Mutating a minibinder against a Novosphingobium SIMPL domain-containing protein

Our target is a SIMPL domain-containing protein from Novosphingobium.

Target sequence: MSLASPVFILANAIAPAPGTSQIVVHGTGTVETLPDTATIGFSLRGEARTSDDAVRSVNDNRKSIVDAVSAIAPVVLHDGELALQPVRGEDCKRDYGKEMLSAGPCAILGYVATMDVTVQTSSVKDAATLVSLIGRLKGYEPSVKAFRIGDDASARRAAIAEAVKDARGSAEALARATGSSLGRIISMSDTLEPGDRSDELRPPAPRQEAAPSVKIEQHVEVPITPAPIETKASVTVTYELLP

Starting binder: SNPPPLVIWFIHIDSPKFKGDIVLFRDKEGKPKQINDELYSDDSDGDDEEIKKEADELLKELKDVFEDYAENGGSKNSDLLEERLRKVLKKYVD

Here is the predicted structure of the unmutated complex.
Amino acid sequence: MSLASPVFILANAIAPAPGTSQIVVHGTGTVETLPDTATIGFSLRGEARTSDDAVRSVNDNRKSIVDAVSAIAPVVLHDGELALQPVRGEDCKRDYGKEMLSAGPCAILGYVATMDVTVQTSSVKDAATLVSLIGRLKGYEPSVKAFRIGDDASARRAAIAEAVKDARGSAEALARATGSSLGRIISMSDTLEPGDRSDELRPPAPRQEAAPSVKIEQHVEVPITPAPIETKASVTVTYELLP
Amino acid sequence: SNPPPLVIWFIHIDSPKFKGDIVLFRDKEGKPKQINDELYSDDSDGDDEEIKKEADELLKELKDVFEDYAENGGSKNSDLLEERLRKVLKKYVD
Repeated sequence: MSLASPVFILANAIAPAPGTSQIVVHGTGTVETLPDTATIGFSLRGEARTSDDAVRSVNDNRKSIVDAVSAIAPVVLHDGELALQPVRGEDCKRDYGKEMLSAGPCAILGYVATMDVTVQTSSVKDAATLVSLIGRLKGYEPSVKAFRIGDDASARRAAIAEAVKDARGSAEALARATGSSLGRIISMSDTLEPGDRSDELRPPAPRQEAAPSVKIEQHVEVPITPAPIETKASVTVTYELLP
Repeated sequence: SNPPPLVIWFIHIDSPKFKGDIVLFRDKEGKPKQINDELYSDDSDGDDEEIKKEADELLKELKDVFEDYAENGGSKNSDLLEERLRKVLKKYVD
């Protein structure tokens, strides 16, 4: 009289097991590191009646700058491309899209050669002195372009360690507030922002003075100490909660 | 030991006979250095050997004054150094 009940098996997608308690926390860490490298940029300019003499002027000025800065601090120089431009009279009227002869009011009066140069130094304290020296040796618009950490791996690891410590502190507080205890780490991911905030420092360029035939100036080195560079890290950590 | 502070002396000459810059300093090892332009006008229409010889003599006298200052540990006598440099320059530049 009893029907054998067919087994009623609902074919469901298997859900994750219930009862696993977890918390997800976010931690941040910040480490400040003094820069150990400065990058200085400037331009060279040579003006002459011939292109060869204009280029020679750039090379001569470069040599003077290299000799001076190398005597003061350890430096590495990197040259940009040399550019050469003819100079014509003010009365030259050029009609764009048409070729004009270099004659009459458009005769070439001379040439200007230019080249950008960067100087890297490990002597960060001397950066302002180097800028001043370059400016006096006919470097145009010298400035500190960047302060950097050459090998920032140690700062990155320290920032990550602080971020993990911060995340664990948050997780412990949450576990305590809920009457639970903190279990093992289930997952972790990090997001690292490099400490490459470049703070361009532009010391005032030396002022040119209208002066007598001879001017003597003394420059006493004033070491600079740039601000520390921040290295930041973020982590997201999932902890198991235990009863 | 602490190295002494870096002091750099800049001399700018802008006269009919001579134009240029001269830089005097002690390098990181304390040795005197002179870095200079050629002191001739680039517009000169009469490059004679006498002007070149006079420029070389000026540069040598400046170098000798600075070397004497640097060798005698005279970093504290900067006023005396400037006076001696001005005396040399007055011989050649009006």

Every structure and effect here comes from a prediction, and real binding may differ.

We begin with L89I, in the binder's second helix. As a variant of the template, our best design so far, it is predicted to bind the target equally well. Leucine touches the target's V214 and I216, while isoleucine, which branches closer to the backbone, reaches only V214. Contact with I216 from this position seems dispensable. We keep leucine.

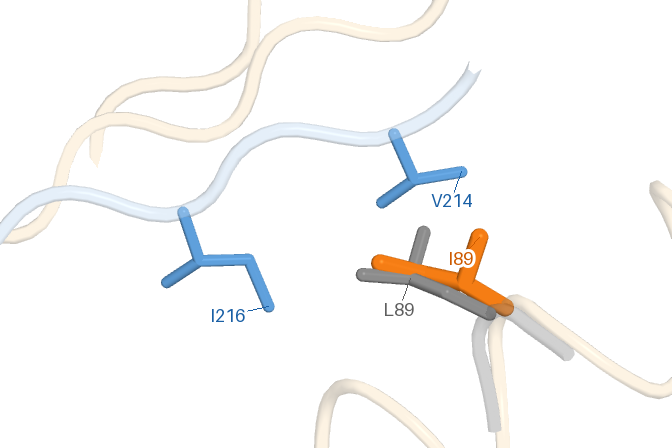
L89I beside target V214 and I216, with the old side chain in gray, the new one in orange and the target in blue. Each close-up shows one of several predicted models, with close polar atoms joined by dashes; the text goes by what most predictions agree on, which may be fewer bonds.

Next is the I11F/L89F variant, and we drop it, as predicted binding is far worse. In the template, I11 on the binder's first strand and L89 both lean on target I216. With two phenylalanines, the model cannot settle on a reliable complex, so we have no new contacts to read. The rings may crowd a space suited to smaller side chains, but we cannot say which matters more.

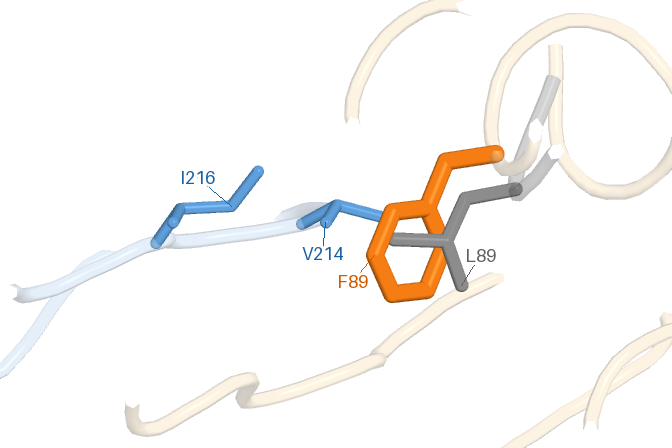
L89F with target V214 and I216.

With K28R/L89M, predicted binding comes out stronger than for the template. In a binder loop, K28 makes a backbone hydrogen bond to target A71. Arginine trades it for a salt bridge to target D126, although it also approaches the positive K125. Methionine at 89 keeps V214 and gives up I216, much as isoleucine did. The salt bridge is the tempting explanation, but the mutations arrive together, and both enter the template.

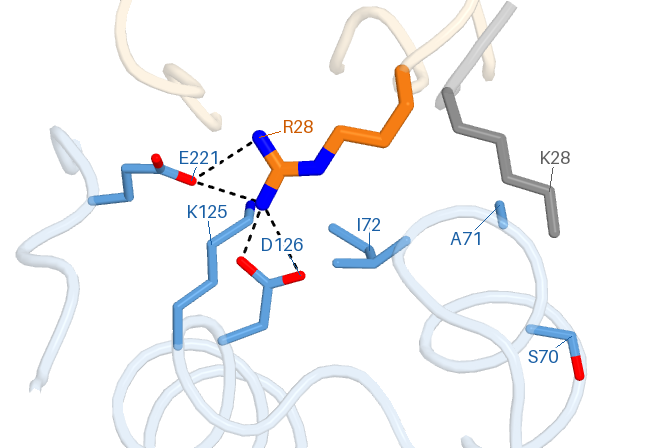
K28R among target S70, A71, I72, K125, D126 and E221.

As a variant of this new template, L6A/I11M/R86H/D94K is a weaker binder in the prediction. Alanine at loop position 6 retains the backbone hydrogen bond to target E221 but loses leucine's contact with I72. M11 and H86 still meet target I216, and the binder's final residue only grazes S213 either way. Notice that the binder's R28 also shifts, leaving D126 for target A71, A73 and P74. Losing the hydrophobic contact, the salt bridge or both could explain the decline. The template stays.

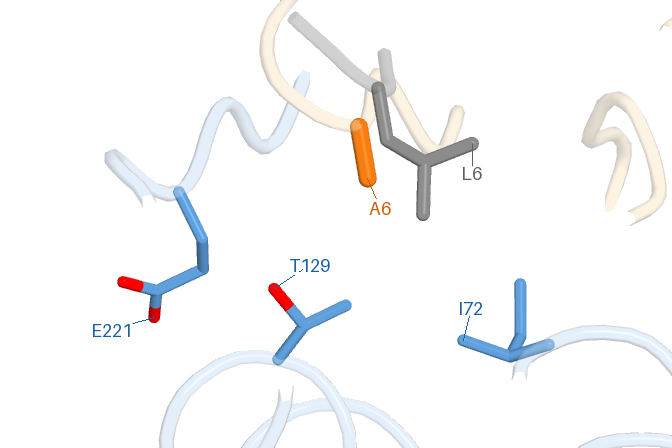
L6A with target I72, T129 and E221.

Now the W9H variant: no predicted gain, no loss. On the binder's first strand, tryptophan spans target I216 and Q218, and the smaller histidine touches only Q218. The large ring is apparently not essential, though we retain it.

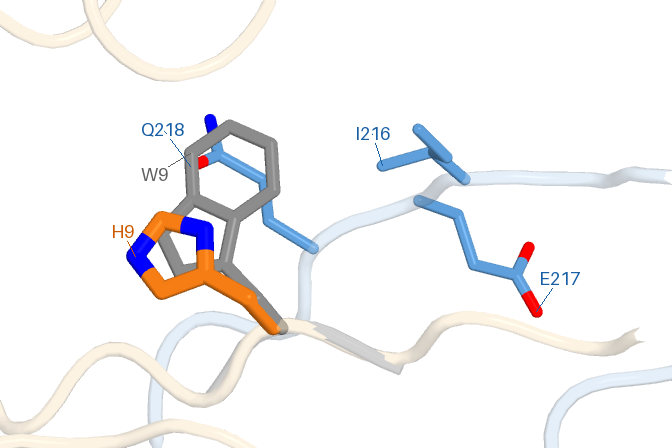
W9H alongside target I216, E217 and Q218.

With K33P/I35Y, computed binding comes out weaker. Both positions lie on the binder's third strand, where K33 rests against target A71 and I35 against the helical residues S64, D67 and A68. Neither replacement holds a steady contact, and the salt bridges from binder D21 and D37 to target K138 disappear too. Proline lacks the amide hydrogen a strand uses for pairing, and tyrosine may be too bulky against this helix, so either could be responsible. We keep neither.

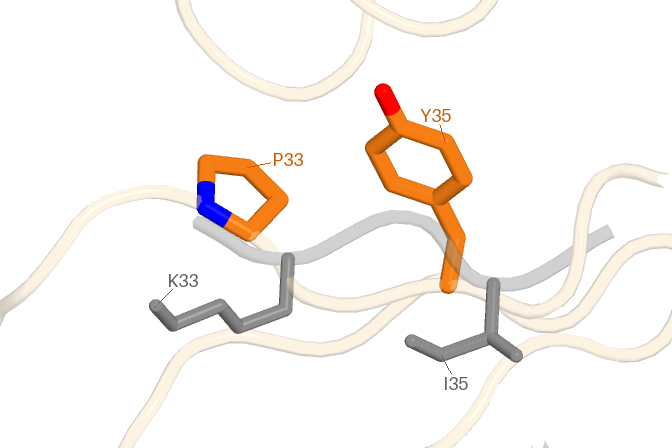
I35Y and K33P, with the old binder laid onto the new pose and no target residue near enough to draw.

P5K/L6I/F10Y/R86Y is predicted to be just as effective a binder as the template. In the binder's opening loop, K5 keeps proline's contact with target V220 and adds E221, while I6 keeps I72 and engages E221 more closely. Y10 lies against target R136 and H219, as phenylalanine does. Y86 stays on target I216 and adds a hydrogen bond to its backbone. So extra contacts need not add up to an improvement, and we carry none of these forward.

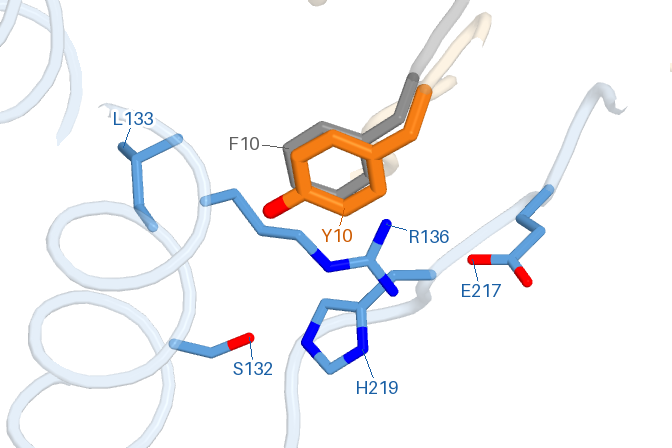
F10Y among target S132, L133, R136, E217 and H219.

The V93I variant also brings neither gain nor loss in the model. Near the binder's C-terminus, both side chains touch target V214, and the extra carbon finds no new partner. Valine stays.

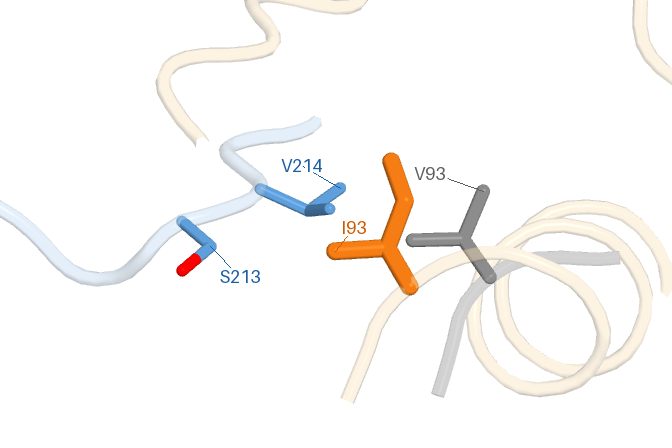
V93I with target S213 and V214.

With F25I, predicted binding comes out stronger, and here a single mutation can take the credit. On the binder's second strand, phenylalanine contacts target A71 and I72. Isoleucine keeps both and adds A68, which suggests that a compact, branched side chain fits this helix better than a flat ring. The first strand adjusts as well: binder I8 gains contact with target I72 and H219, and W9 with E217. Meanwhile, binder P5 and V7 lose their contacts with V220 and Q218, and L6 its backbone bond to E221. F25I joins the template.

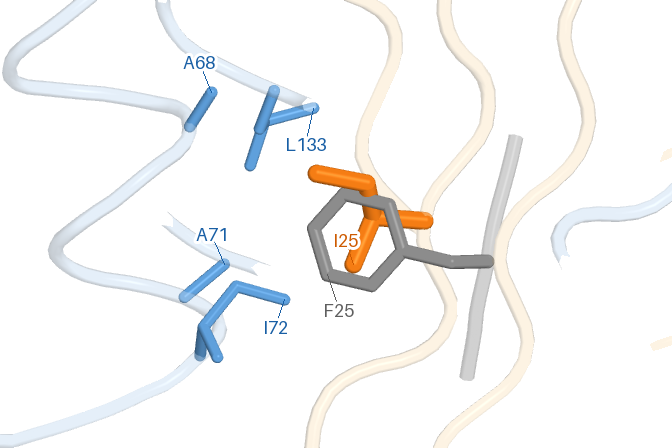
F25I with target A68, A71, I72 and L133.

As a variant of that template, H12Q/D14Q is expected to bind equally well. These first-strand positions pair with target K215 and S213 through backbone hydrogen bonds, which glutamine preserves. That probably explains why the side chains matter so little. We leave both as they were.

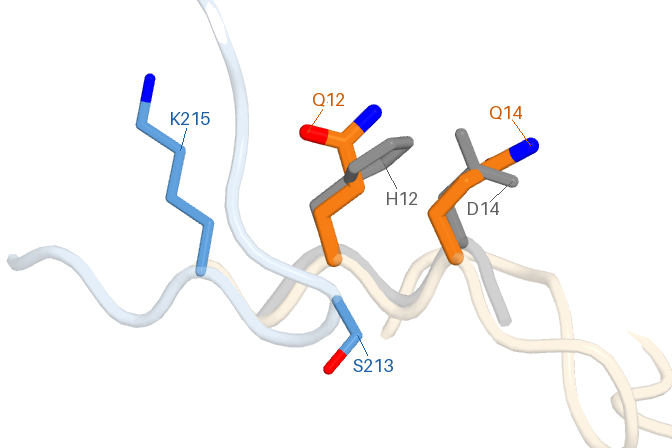
H12Q and D14Q opposite target S213 and K215.

For the I11L variant, the prediction is again no gain, no loss. Leucine takes over isoleucine's contact with target I216, although L85 in the binder's second helix loses its own. An aliphatic side chain of the same size seems to serve here, and we stay with isoleucine.

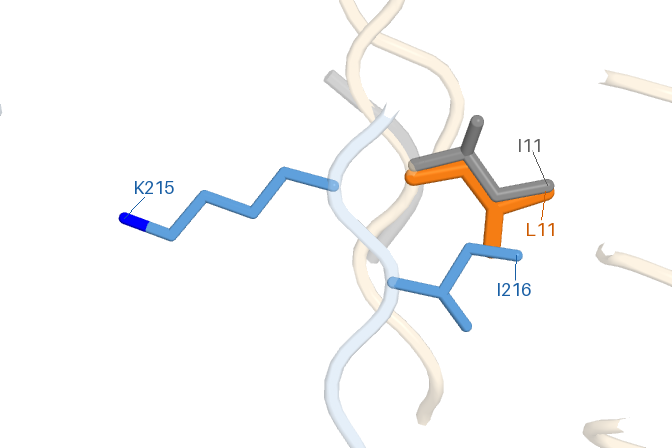
I11L beside target K215 and I216.

With F10E/I11V/S15N/I35F, modelled binding comes out weaker. F10 lies against target L133, R136 and H219. Glutamate makes a salt bridge to R136 and a hydrogen bond to H219, but it loses L133 and sits near the negative E217. V11 still touches target I216, and loop position 15 only skims S213 before and after. F35 keeps target D67 and A68 but loses S64, and binder I25 comes away from A68 and A71. Plausibly the new polar bonds cannot repay the lost packing, though no one mutation is isolated. We discard the set.

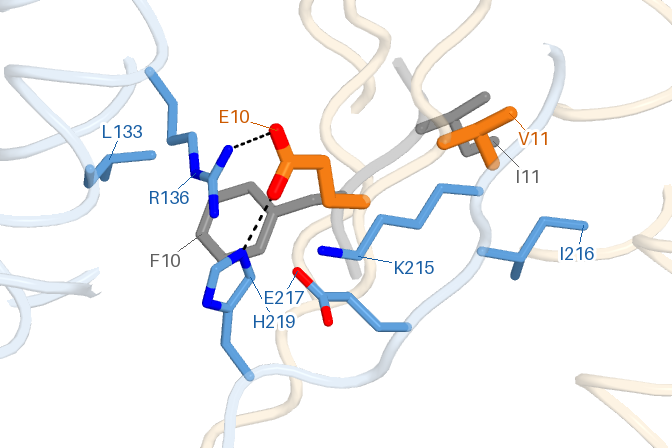
F10E and I11V with target L133, R136, K215, I216, E217 and H219.

F10Y/H12S/R86Y/M89V is, by prediction, as good a binder as the template. Y10 gains a hydrogen bond to target H219 and contact with E217, but lets go of L133. S12 keeps the backbone pairing with K215. In the binder's second helix, Y86 touches target V214 and I216 but lacks the hydrogen bond arginine makes to the I216 backbone in this template, and V89 keeps methionine's contact with V214. Gains and losses may cancel, and the template is unchanged.

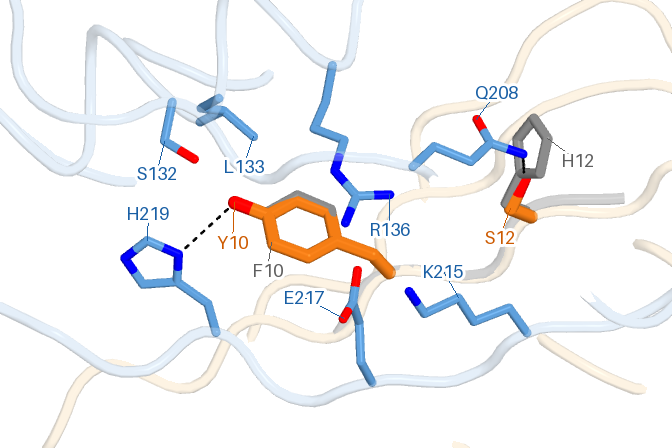
F10Y and H12S among target S132, L133, R136, Q208, K215, E217 and H219.

The F10Y/D37A/S44E/E82K variant is a keeper, predicted to bind the target better. This time Y10 makes the hydrogen bond to target H219 while preserving phenylalanine's contacts with L133, R136 and H219. Alanine at loop position 37 gives up the salt bridge to target K138 and only brushes the surface, while neighboring binder N36 gains a hydrogen bond from its backbone to target S64. In the second helix, E82 hardly reaches target I216, whereas K82 settles against it as binder R86 loses its packing there. Loop position 44 has no lasting contact before or after. F10Y has also appeared in two neutral steps, so we cannot credit it alone. All four mutations go into the template.

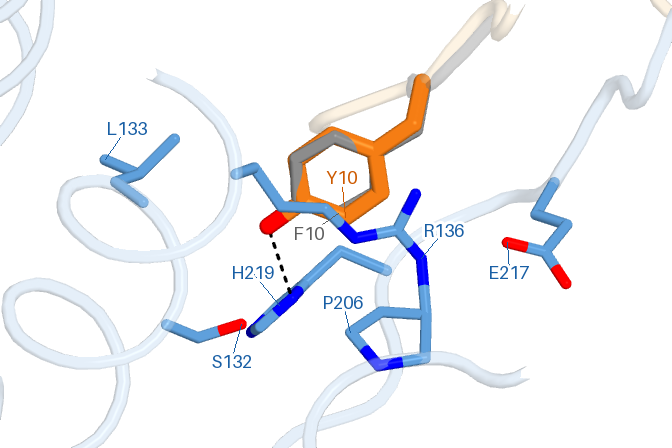
F10Y with target S132, L133, R136, P206, E217 and H219.

With D14N/S15T, predicted binding comes out about equal to the template. N14 retains the backbone pairing with target S213 and adds a hydrogen bond to the backbone of A210. Like serine, T15 makes only glancing contact, now with target P212, S213 and V214, while binder V93 slips off V214. Nothing is carried forward.

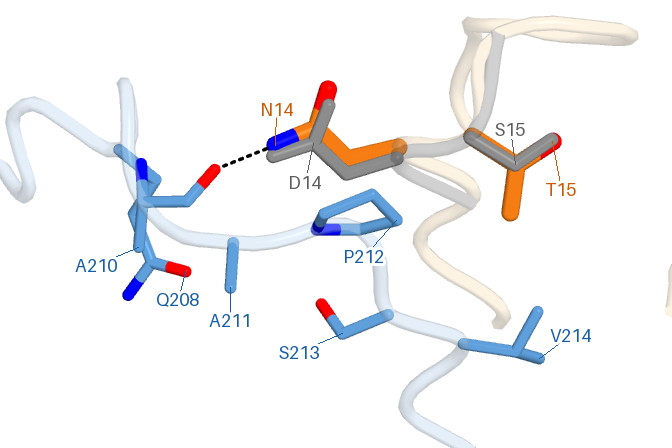
D14N and S15T with target Q208, A210, A211, P212, S213 and V214.

Taken alone, D14N is likewise an equally effective binder in the model. The backbone bond to target S213 persists, but the bond to A210 does not appear, and binder E38 comes near the like-charged target D60. The negative charge at 14 seems unimportant, and we keep aspartate.

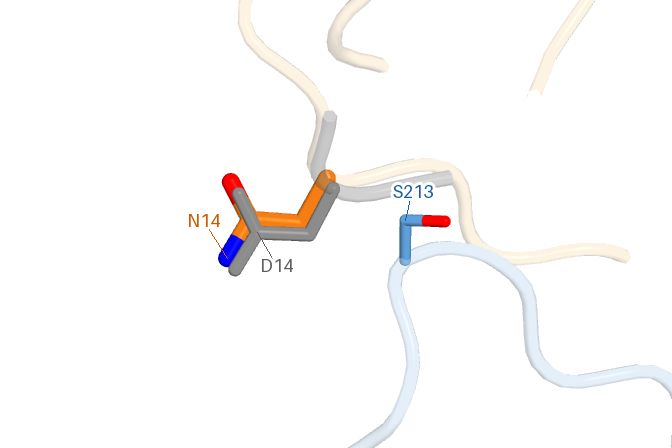
D14N next to target S213.

Our best design therefore carries F10Y/F25I/K28R/D37A/S44E/E82K/L89M. It is predicted to bind far better than the starting binder, and its interface is modelled with confidence.

Final binder: SNPPPLVIWYIHIDSPKFKGDIVLIRDREGKPKQINAELYSDDEDGDDEEIKKEADELLKELKDVFEDYAENGGSKNSDLLKERLRKVMKKYVD

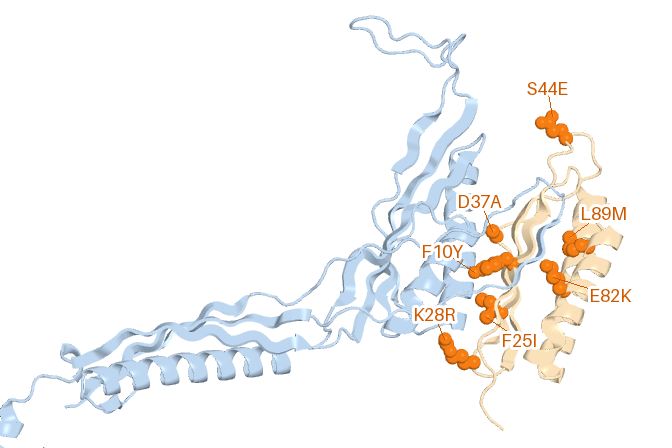
The whole final complex, with the target in pale blue, the binder in pale orange and the side chains that differ from the start as orange spheres.

So what does this target want? The predictions favor a binder strand whose positions 8, 10, 12 and 14 pair through the backbone with target H219, E217, K215 and S213. Side chains at 12 and 14 can vary, and 9 accepts a smaller ring. Position 10 does best with an aromatic ring against target L133, R136 and H219. Around target V214 and I216, the predictions favor moderate, nonaromatic hydrophobic side chains at binder positions 11, 89 and 93, with little to choose between similar ones.

Against the target helix running through S64, A68, A71 and I72, they favor compact aliphatic residues: isoleucine at binder position 25, the one improvement shown in isolation, along with isoleucine at 35 and leucine or isoleucine at 6. Arginine at 28, within reach of target D126, belongs to the favored design, while a salt bridge from 37 to target K138 appears optional.

The predictions argue most strongly against phenylalanine at both 11 and 89. They also caution against an aromatic at 35, proline at 33, alanine at 6 and glutamate at 10, though we have seen each of those only in the company of other mutations.